Side-chain replacements in a minibinder against an excisionase

The target is an excisionase from Burkholderiales, or possibly one domain of that protein. Its site is a mostly helical surface that combines nonpolar and charged side chains, with a few loop residues alongside.

Target sequence: MNTTSSKRTLPTHYVTVSIAAAITGLTEKAIRRKIEDGKWVEGREYRRSPDSGIFIDLRAYEKWVERVAVSK

Starting minibinder, 88 residues: SPSSFDAITGRLLLSVIRNIKDLMANDDDPDLVDEIEDKFINLKDGVKKLEKNYGDSPAIRKLVKRLKKLLKPLKREVKKRAARAAAQ

Backbone model:
């Protein structure tokens, strides 16, 4: 039985950028901009798959939203 | 569980729907018509992708059914808002 297998499969709360856009209400461009600007960090809000694209962690997104913006 | 994928996804998608409704209700600005329609199209396409990629989950299938029921009247409201703004 192979119970110690280390797989790079993402948990189910990782979604593609297009699904993340629909779920968060951001545009795909806005999501990519947050990555480019360093507001979202690899290994925190997103991860990159070896063969293609960016996957967004929806749990991290919720925590990011809950971190209060400076201006209230 | 409140941290499950379907629970998180449900909360966020309901917030998207509320945001679209708030944009339509709080401002009759015709410049917002394209933004509201784009947000609705993005939401509709995202629900389709959610079903395609995660539809093997019974919880996700149930969520998608509920969302599709919400999208029908929302689409009518989006089009009604656009028609009202065009008449101004």
């Amino acid at each position: 039985m192979n119970t110690t297998s280390s797989k790079r499969t993402l948990p189910t709360h990782y979604v593609t950028v297009s699904i993340a856009a629909a779920i968060t209400g951001l545009t795909e461009k806005a999501i990519r901009r947050k990555i480019e600007d360093g507001k979202w960090v690899e290994g925190r809000e997103y991860r990159r798959s070896p063969d293609s694209g960016i996957f967004i962690d929806l749990r991290a997104y919720e925590k990011w939203v809950e971190r209060v913006a400076v201006s209230k | 569980s409140p941290s499950s994928f379907d629970a998180i996804t449900g909360r966020l998608l309901l917030s998207v729907i509320r945001n679209i409704k708030d944009l339509m209700a709080n401002d009759d600005d015709p410049d917002l018509v394209d933004e509201i329609e784009d947000k609705f199209i993005n939401l509709k396409d995202g629900v389709k992708k959610l079903e395609k990629n995660y539809g093997d989950s019974p919880a996700i299938r149930k969520l998608v059914k509920r969302l599709k029921k919400l999208l029908k009247p929302l689409k009518r409201e989006v089009k009604k808002r656009a028609a009202r703004a065009a008449a101004q």

The binder's first helix lays Phe5, Ile8, Thr9, Leu12 and Leu13 across a patch that includes target Val15, Ile23, Leu58 and Tyr61, while binder Arg11 forms a salt bridge with target Glu62. The second helix contributes Asn42, Lys49, Asn53 and Tyr54. All structures and outcomes here are computed predictions, not laboratory measurements. Each step makes one replacement in the running best, which at first is the starting design.

When Ser3→Asn is introduced, predicted binding to the target is greatly improved. In this binder loop, serine only grazes target Arg59, whereas asparagine makes a backbone hydrogen bond with target His13. The bond may help seat the start of the first helix, although contacts shift along the second helix too. Asn3 is carried forward.

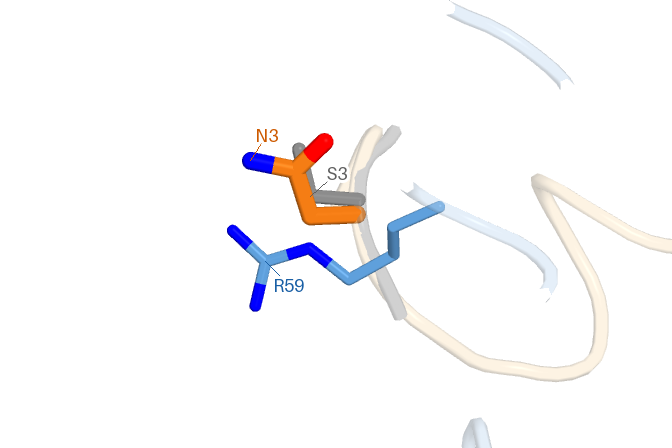
Ser3→Asn beside target Arg59, with the old side chain in gray, the new one in orange and the target in blue. Dashes in these pictures mark polar contacts in a single prediction; the discussion ignores those that don't recur across predictions.

Ile8→Arg, applied to this binder, is predicted to yield a far looser complex. Isoleucine on the first helix rests against target His13, Leu58 and Arg59, and with arginine the binder can no longer be placed reliably. A long, positive side chain probably suits neither the nonpolar leucine nor the like charge of Arg59. Ile8 stays.

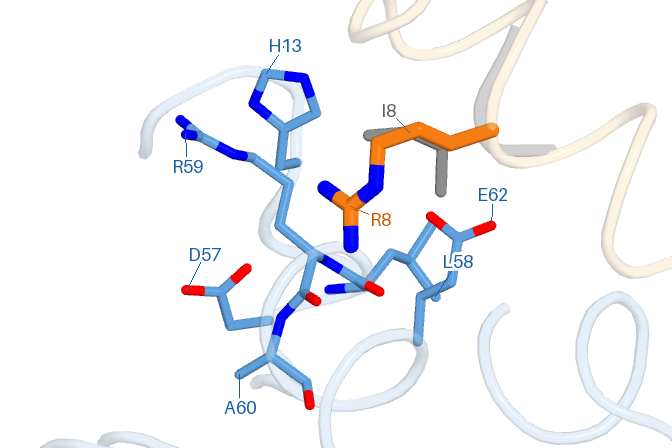
Ile8→Arg, with the variant laid onto the earlier design's pose, near target His13, Leu58, Arg59 and Glu62.

Predicted affinity after Phe5→Leu is sharply reduced. The ring lies against target Val15 and Leu58, while the leucine variant has no dependable bound arrangement. Leucine is also hydrophobic, so this version of the binder seems to need the larger, flatter surface of the ring. Phe5 is kept.

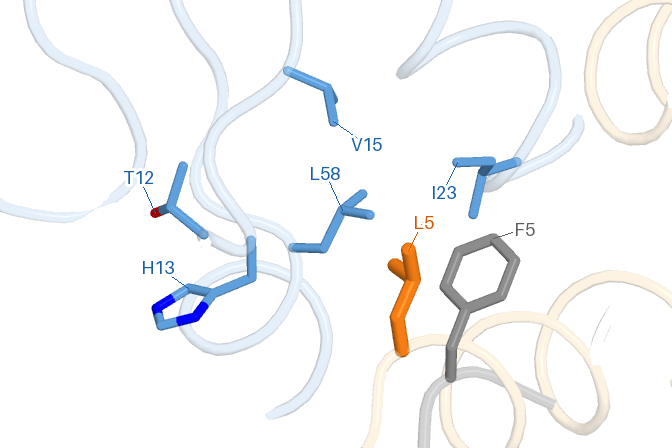
Phe5→Leu among target Thr12, His13, Val15, Ile23 and Leu58.

Thr9→Ile weakens modelled binding. Threonine touches target Ile23, and isoleucine reaches Leu58 as well, while binder Phe5 gives up Leu58 and meets target His13. The larger side chain may crowd its neighbor, so that an added nonpolar contact brings no net benefit. Thr9 remains.

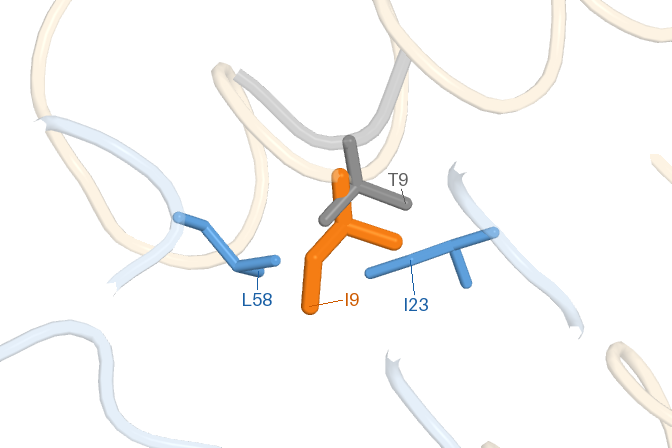
Thr9→Ile beside target Ile23 and Leu58.

When Ser15→Arg is introduced into the running best, computed binding is improved. Serine, farther along the first helix, has no lasting contact with the target, but arginine is long enough to lie against target Val65. This extension of the interface plausibly explains the gain, which comes even though binder Asn3 loses its bond to target His13. Arg15 is carried forward.

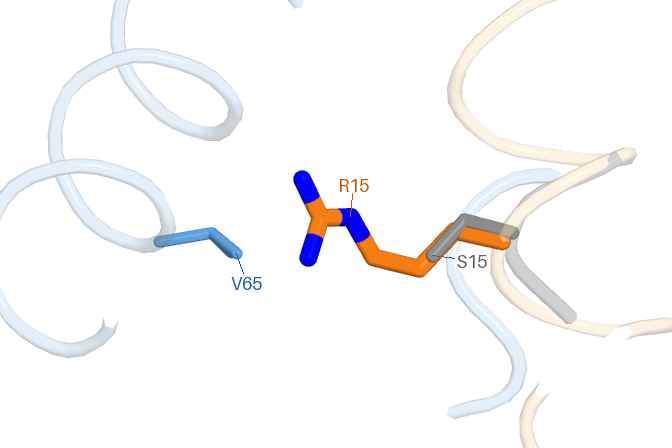
Ser15→Arg beside target Val65.

Tyr54→Leu is expected to yield a much looser binder. Tyrosine on the second helix leans on target Ile19, whereas leucine finds no stable partner. The shorter side chain apparently cannot span the gap, and being hydrophobic is of little use without the reach. Tyr54 stays.

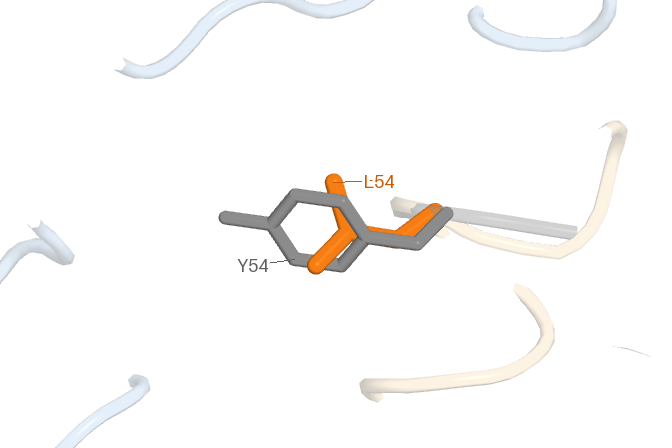
Tyr54→Leu, with the old binder laid onto the new pose and no target residue close enough to be drawn.

Predicted affinity after Val16→Arg is improved. Valine on the first helix touches only target Thr24. Arginine lies along Ile23 and Thr24 and forms hydrogen bonds to the backbone of target Ala22 and Ile23. Carbonyl groups near the end of a helix often lack partners, which probably makes this a good place for a long hydrogen-bond donor. Binder Asn3 also gains a bond to target Arg59. Arg16 joins the running best.

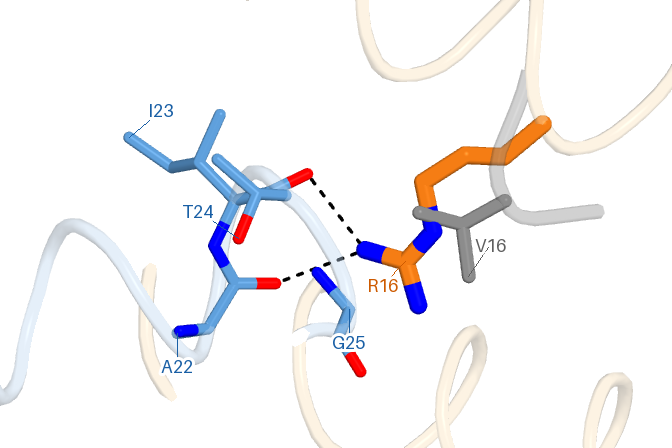
Val16→Arg beside target Ala22, Ile23, Thr24 and Gly25.

Asn42→Gln has no appreciable effect on predicted binding. Asparagine on the second helix merely brushes target Gly25, and the longer amide makes no persistent contact, so little seems to be lost or gained. Asn42 is retained.

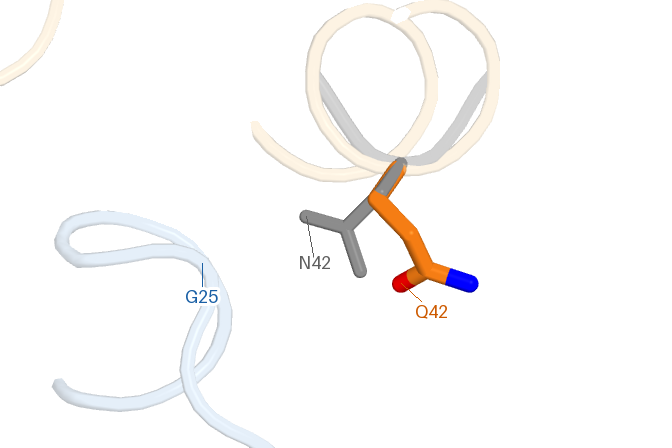
Asn42→Gln near target Gly25.

When Gly46→Val is introduced, modelled binding is severely weakened. Glycine on the second helix sits just within reach of target Ala22. Valine presses against that alanine, but binder Lys49 loses its hold on target Ser18 and Ala22, and binder Asn3 its bond to Arg59. The likely reason is that a branched side chain props apart surfaces that glycine allows to approach. Gly46 stays.

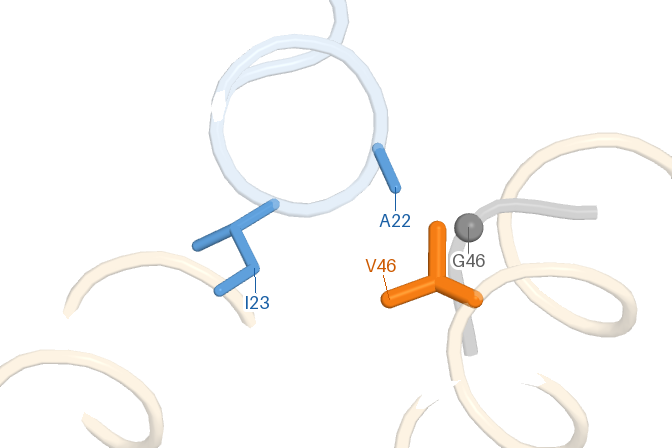
Gly46→Val beside target Ala22 and Ile23.

Arg16→Asn, applied to the running best, is predicted to yield a looser binder. Asparagine still bonds to the backbone of target Ile23, but it loses the bond to Ala22 and the packing along Ile23 and Thr24. Valine offers only packing here and asparagine only hydrogen bonding, which suggests that arginine does better by supplying both. Arg16 is kept.

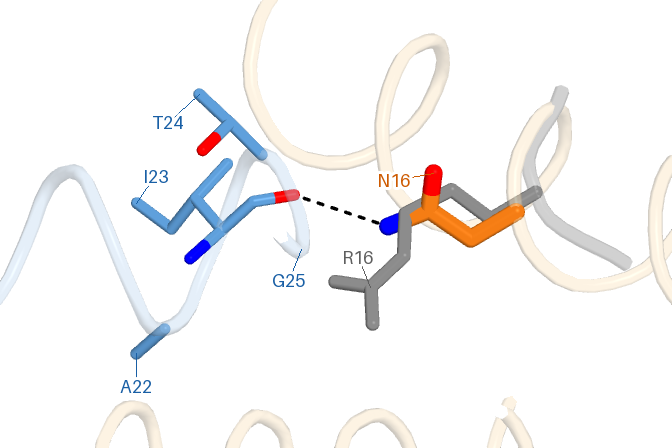
Arg16→Asn beside target Ala22, Ile23, Thr24 and Gly25.

Computed affinity after Lys49→Thr is essentially unchanged. Threonine preserves the contact with target Ala22 but drops lysine's hydrogen bond to Ser18. That bond therefore appears dispensable, and its loss alone is unlikely to explain the cost of Gly46→Val. The running best keeps Lys49.

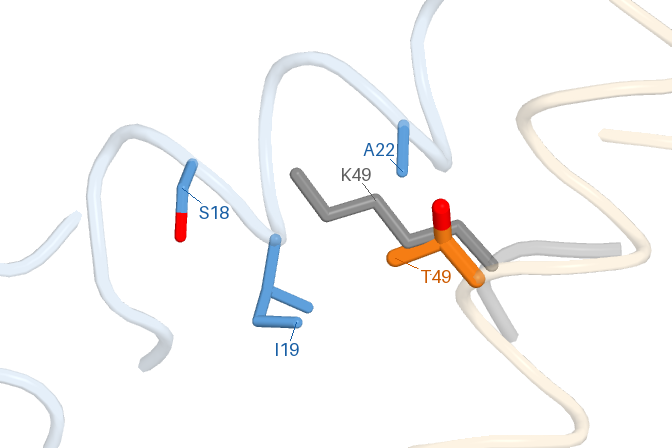
Lys49→Thr beside target Ser18, Ile19 and Ala22.

Leu13→Pro greatly weakens predicted binding. Both residues touch target Ile23, but with proline, binder Phe5 loses Ile23 and Leu58, and the second helix forms new contacts through Asn42 and Leu50. Proline lacks the backbone amide hydrogen that a helix relies on, so it probably distorts the first helix and shifts the fit. Leu13 remains.

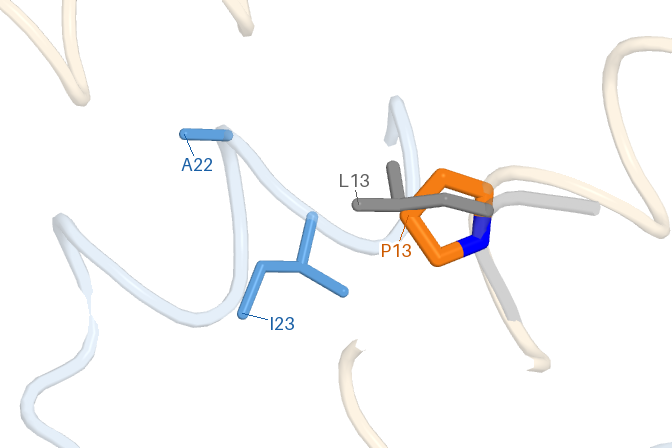
Leu13→Pro beside target Ala22 and Ile23.

When Leu12→Asn is introduced, binding is expected to weaken. Leucine nestles among target Ile23, Tyr61 and Glu62. Asparagine loses Glu62, and binder Arg15 slips off target Val65. A small polar amide is presumably a poor match for this largely nonpolar spot, where it would shed water with little in return. Leu12 stays.

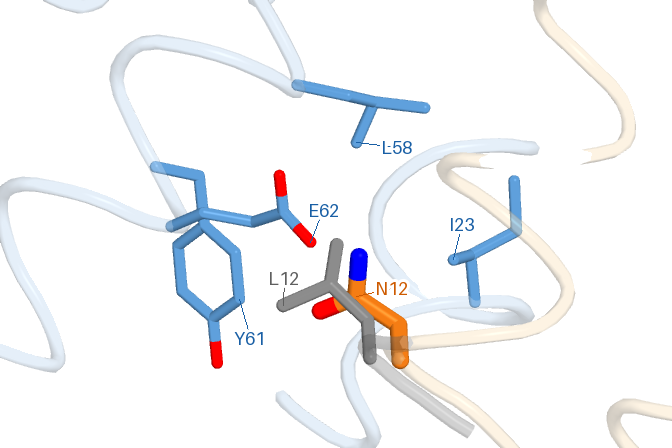
Leu12→Asn among target Ile23, Leu58, Tyr61 and Glu62.

Asn42→Tyr yields a binder predicted to be about equivalent to the running best. Where asparagine hardly reaches the target, tyrosine covers target Gly25 and Leu26 and bonds to the Leu26 backbone. The contacts do not explain why this brings no gain. The replacement is not carried forward.

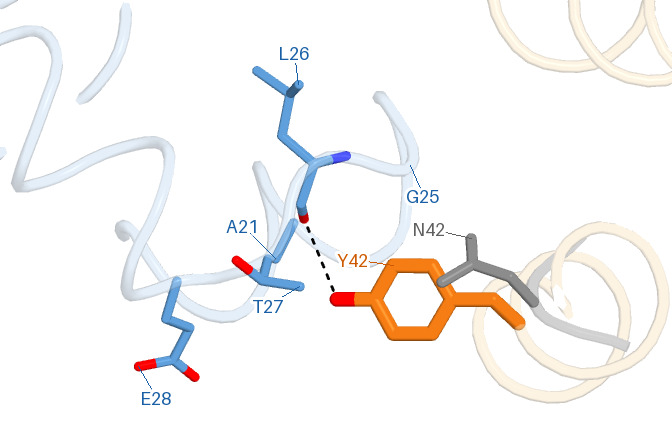
Asn42→Tyr near target Ala21, Gly25, Leu26, Thr27 and Glu28.

Modelled affinity after Thr9→Val is about the same. Valine is close to threonine in size and shape and likewise meets target Ile23, so the hydroxyl seems unnecessary. Binder Phe5 loses target Ile23 and Leu58 without evident cost, which means that its loss of Leu58 cannot by itself account for the Thr9→Ile result. Isoleucine's extra bulk may be the difference, although the two steps start from different binders. Thr9 is retained.

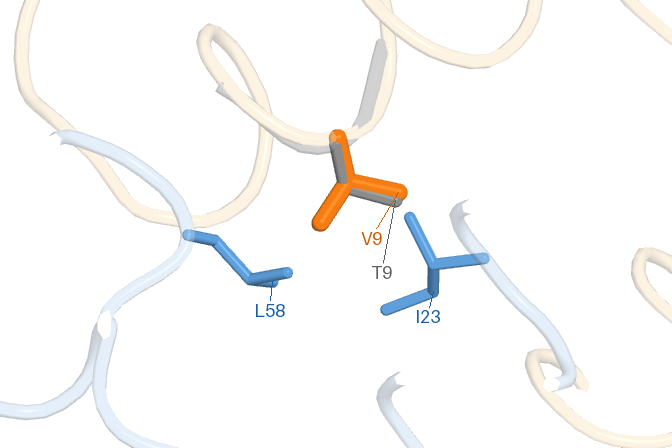
Thr9→Val beside target Ile23 and Leu58.

Asn3→Asp has little effect on computed binding. Both side chains lie against target Arg59, and aspartate turns the hydrogen bond into a salt bridge. A charge pair open to water often gains little over a neutral hydrogen bond, which may be the case here. Asn3 stays.

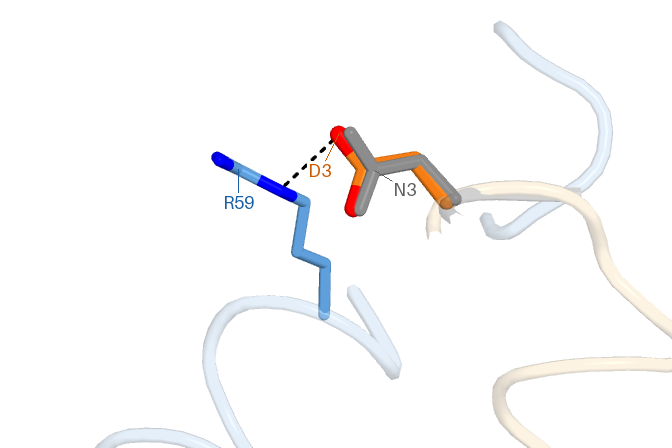
Asn3→Asp beside target Arg59.

When Phe5→Leu is introduced again, now into a binder carrying Arg15 and Arg16, predicted binding is left essentially unchanged. The ring here contacts target Thr12, Val15, Ile23 and Leu58, while leucine keeps only Thr12. The same replacement is very costly in the earlier binder, so the two arginines together probably anchor the helix well enough to absorb the loss. The effect of a replacement can thus depend on the rest of the interface. Phe5 is kept.

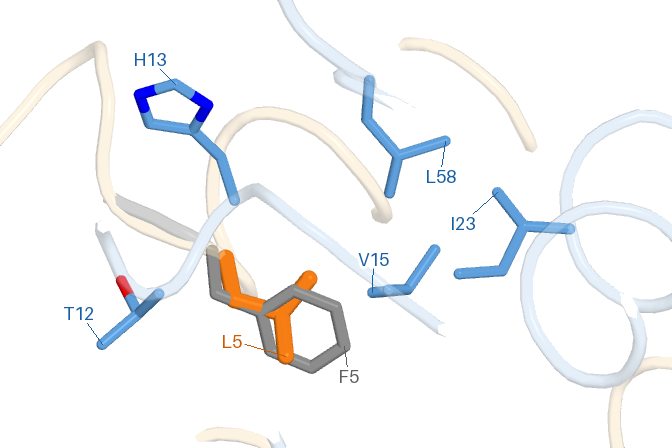
Phe5→Leu among target Thr12, His13, Val15, Ile23 and Leu58.

Leu13→Phe yields a binder expected to match the running best. The ring meets target Ile23 just as leucine does. Set beside the proline result, this suggests that the position accepts different large nonpolar side chains provided they suit a helix. Leu13 remains.

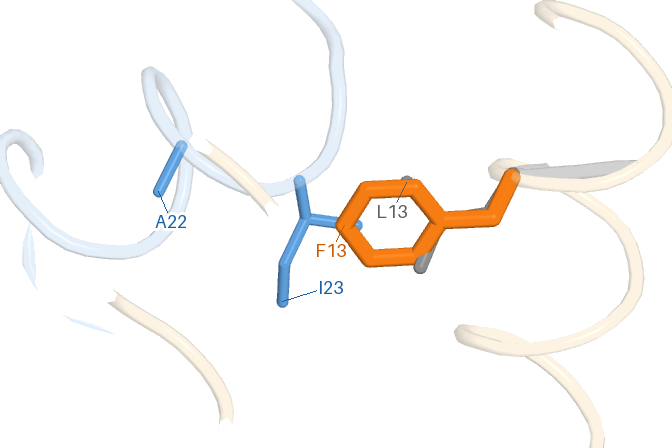
Leu13→Phe beside target Ala22 and Ile23.

The best design of the series carries Ser3→Asn + Ser15→Arg + Val16→Arg. It is predicted to bind far better than the starting design, and its interface is modelled with confidence.

Final sequence: SPNSFDAITGRLLLRRIRNIKDLMANDDDPDLVDEIEDKFINLKDGVKKLEKNYGDSPAIRKLVKRLKKLLKPLKREVKKRAARAAAQ

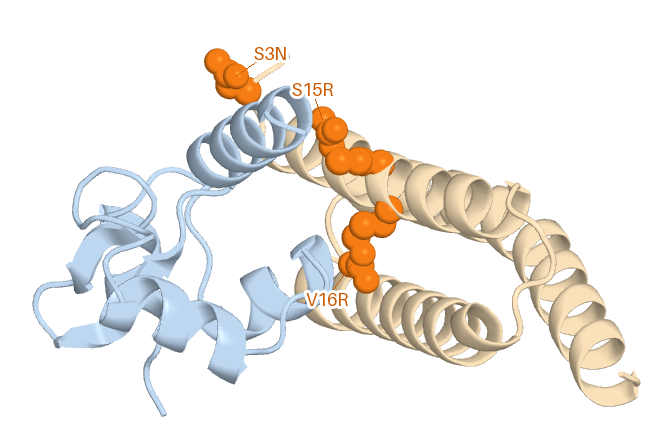
The whole final complex, with the target in pale blue, the binder in pale orange and the side chains that differ from the start as orange spheres.

Against this target, the predictions favor a first helix with a nonpolar face laid across target Ile23, Leu58 and Tyr61. Binder Ile8 and Leu12 are preferred to the charged or polar alternatives tried, position 13 takes leucine or phenylalanine, and position 9 suits a small branched residue, threonine or valine. Phenylalanine is the safer choice at position 5, where leucine is tolerated only in the binder that has both added arginines.

Around this core, the predictions favor polar side chains that reach a partner. Binder Arg16 engages the backbone of target Ala22 and Ile23, and Arg11 pairs with target Glu62. In the final complex, binder Arg15 both lies on target Val65 and forms a salt bridge with Glu66. Asparagine or aspartate at position 3 meets target Arg59.

On the binder's second helix, the predictions favor the reach of Tyr54 toward target Ile19 and the small size of Gly46 opposite target Ala22, while positions 42 and 49 tolerate the alternatives tried. They argue against a positive charge at position 8, extra bulk at 9 or 46, a small polar residue at 12, proline at 13, and shorter side chains at 16 or 54.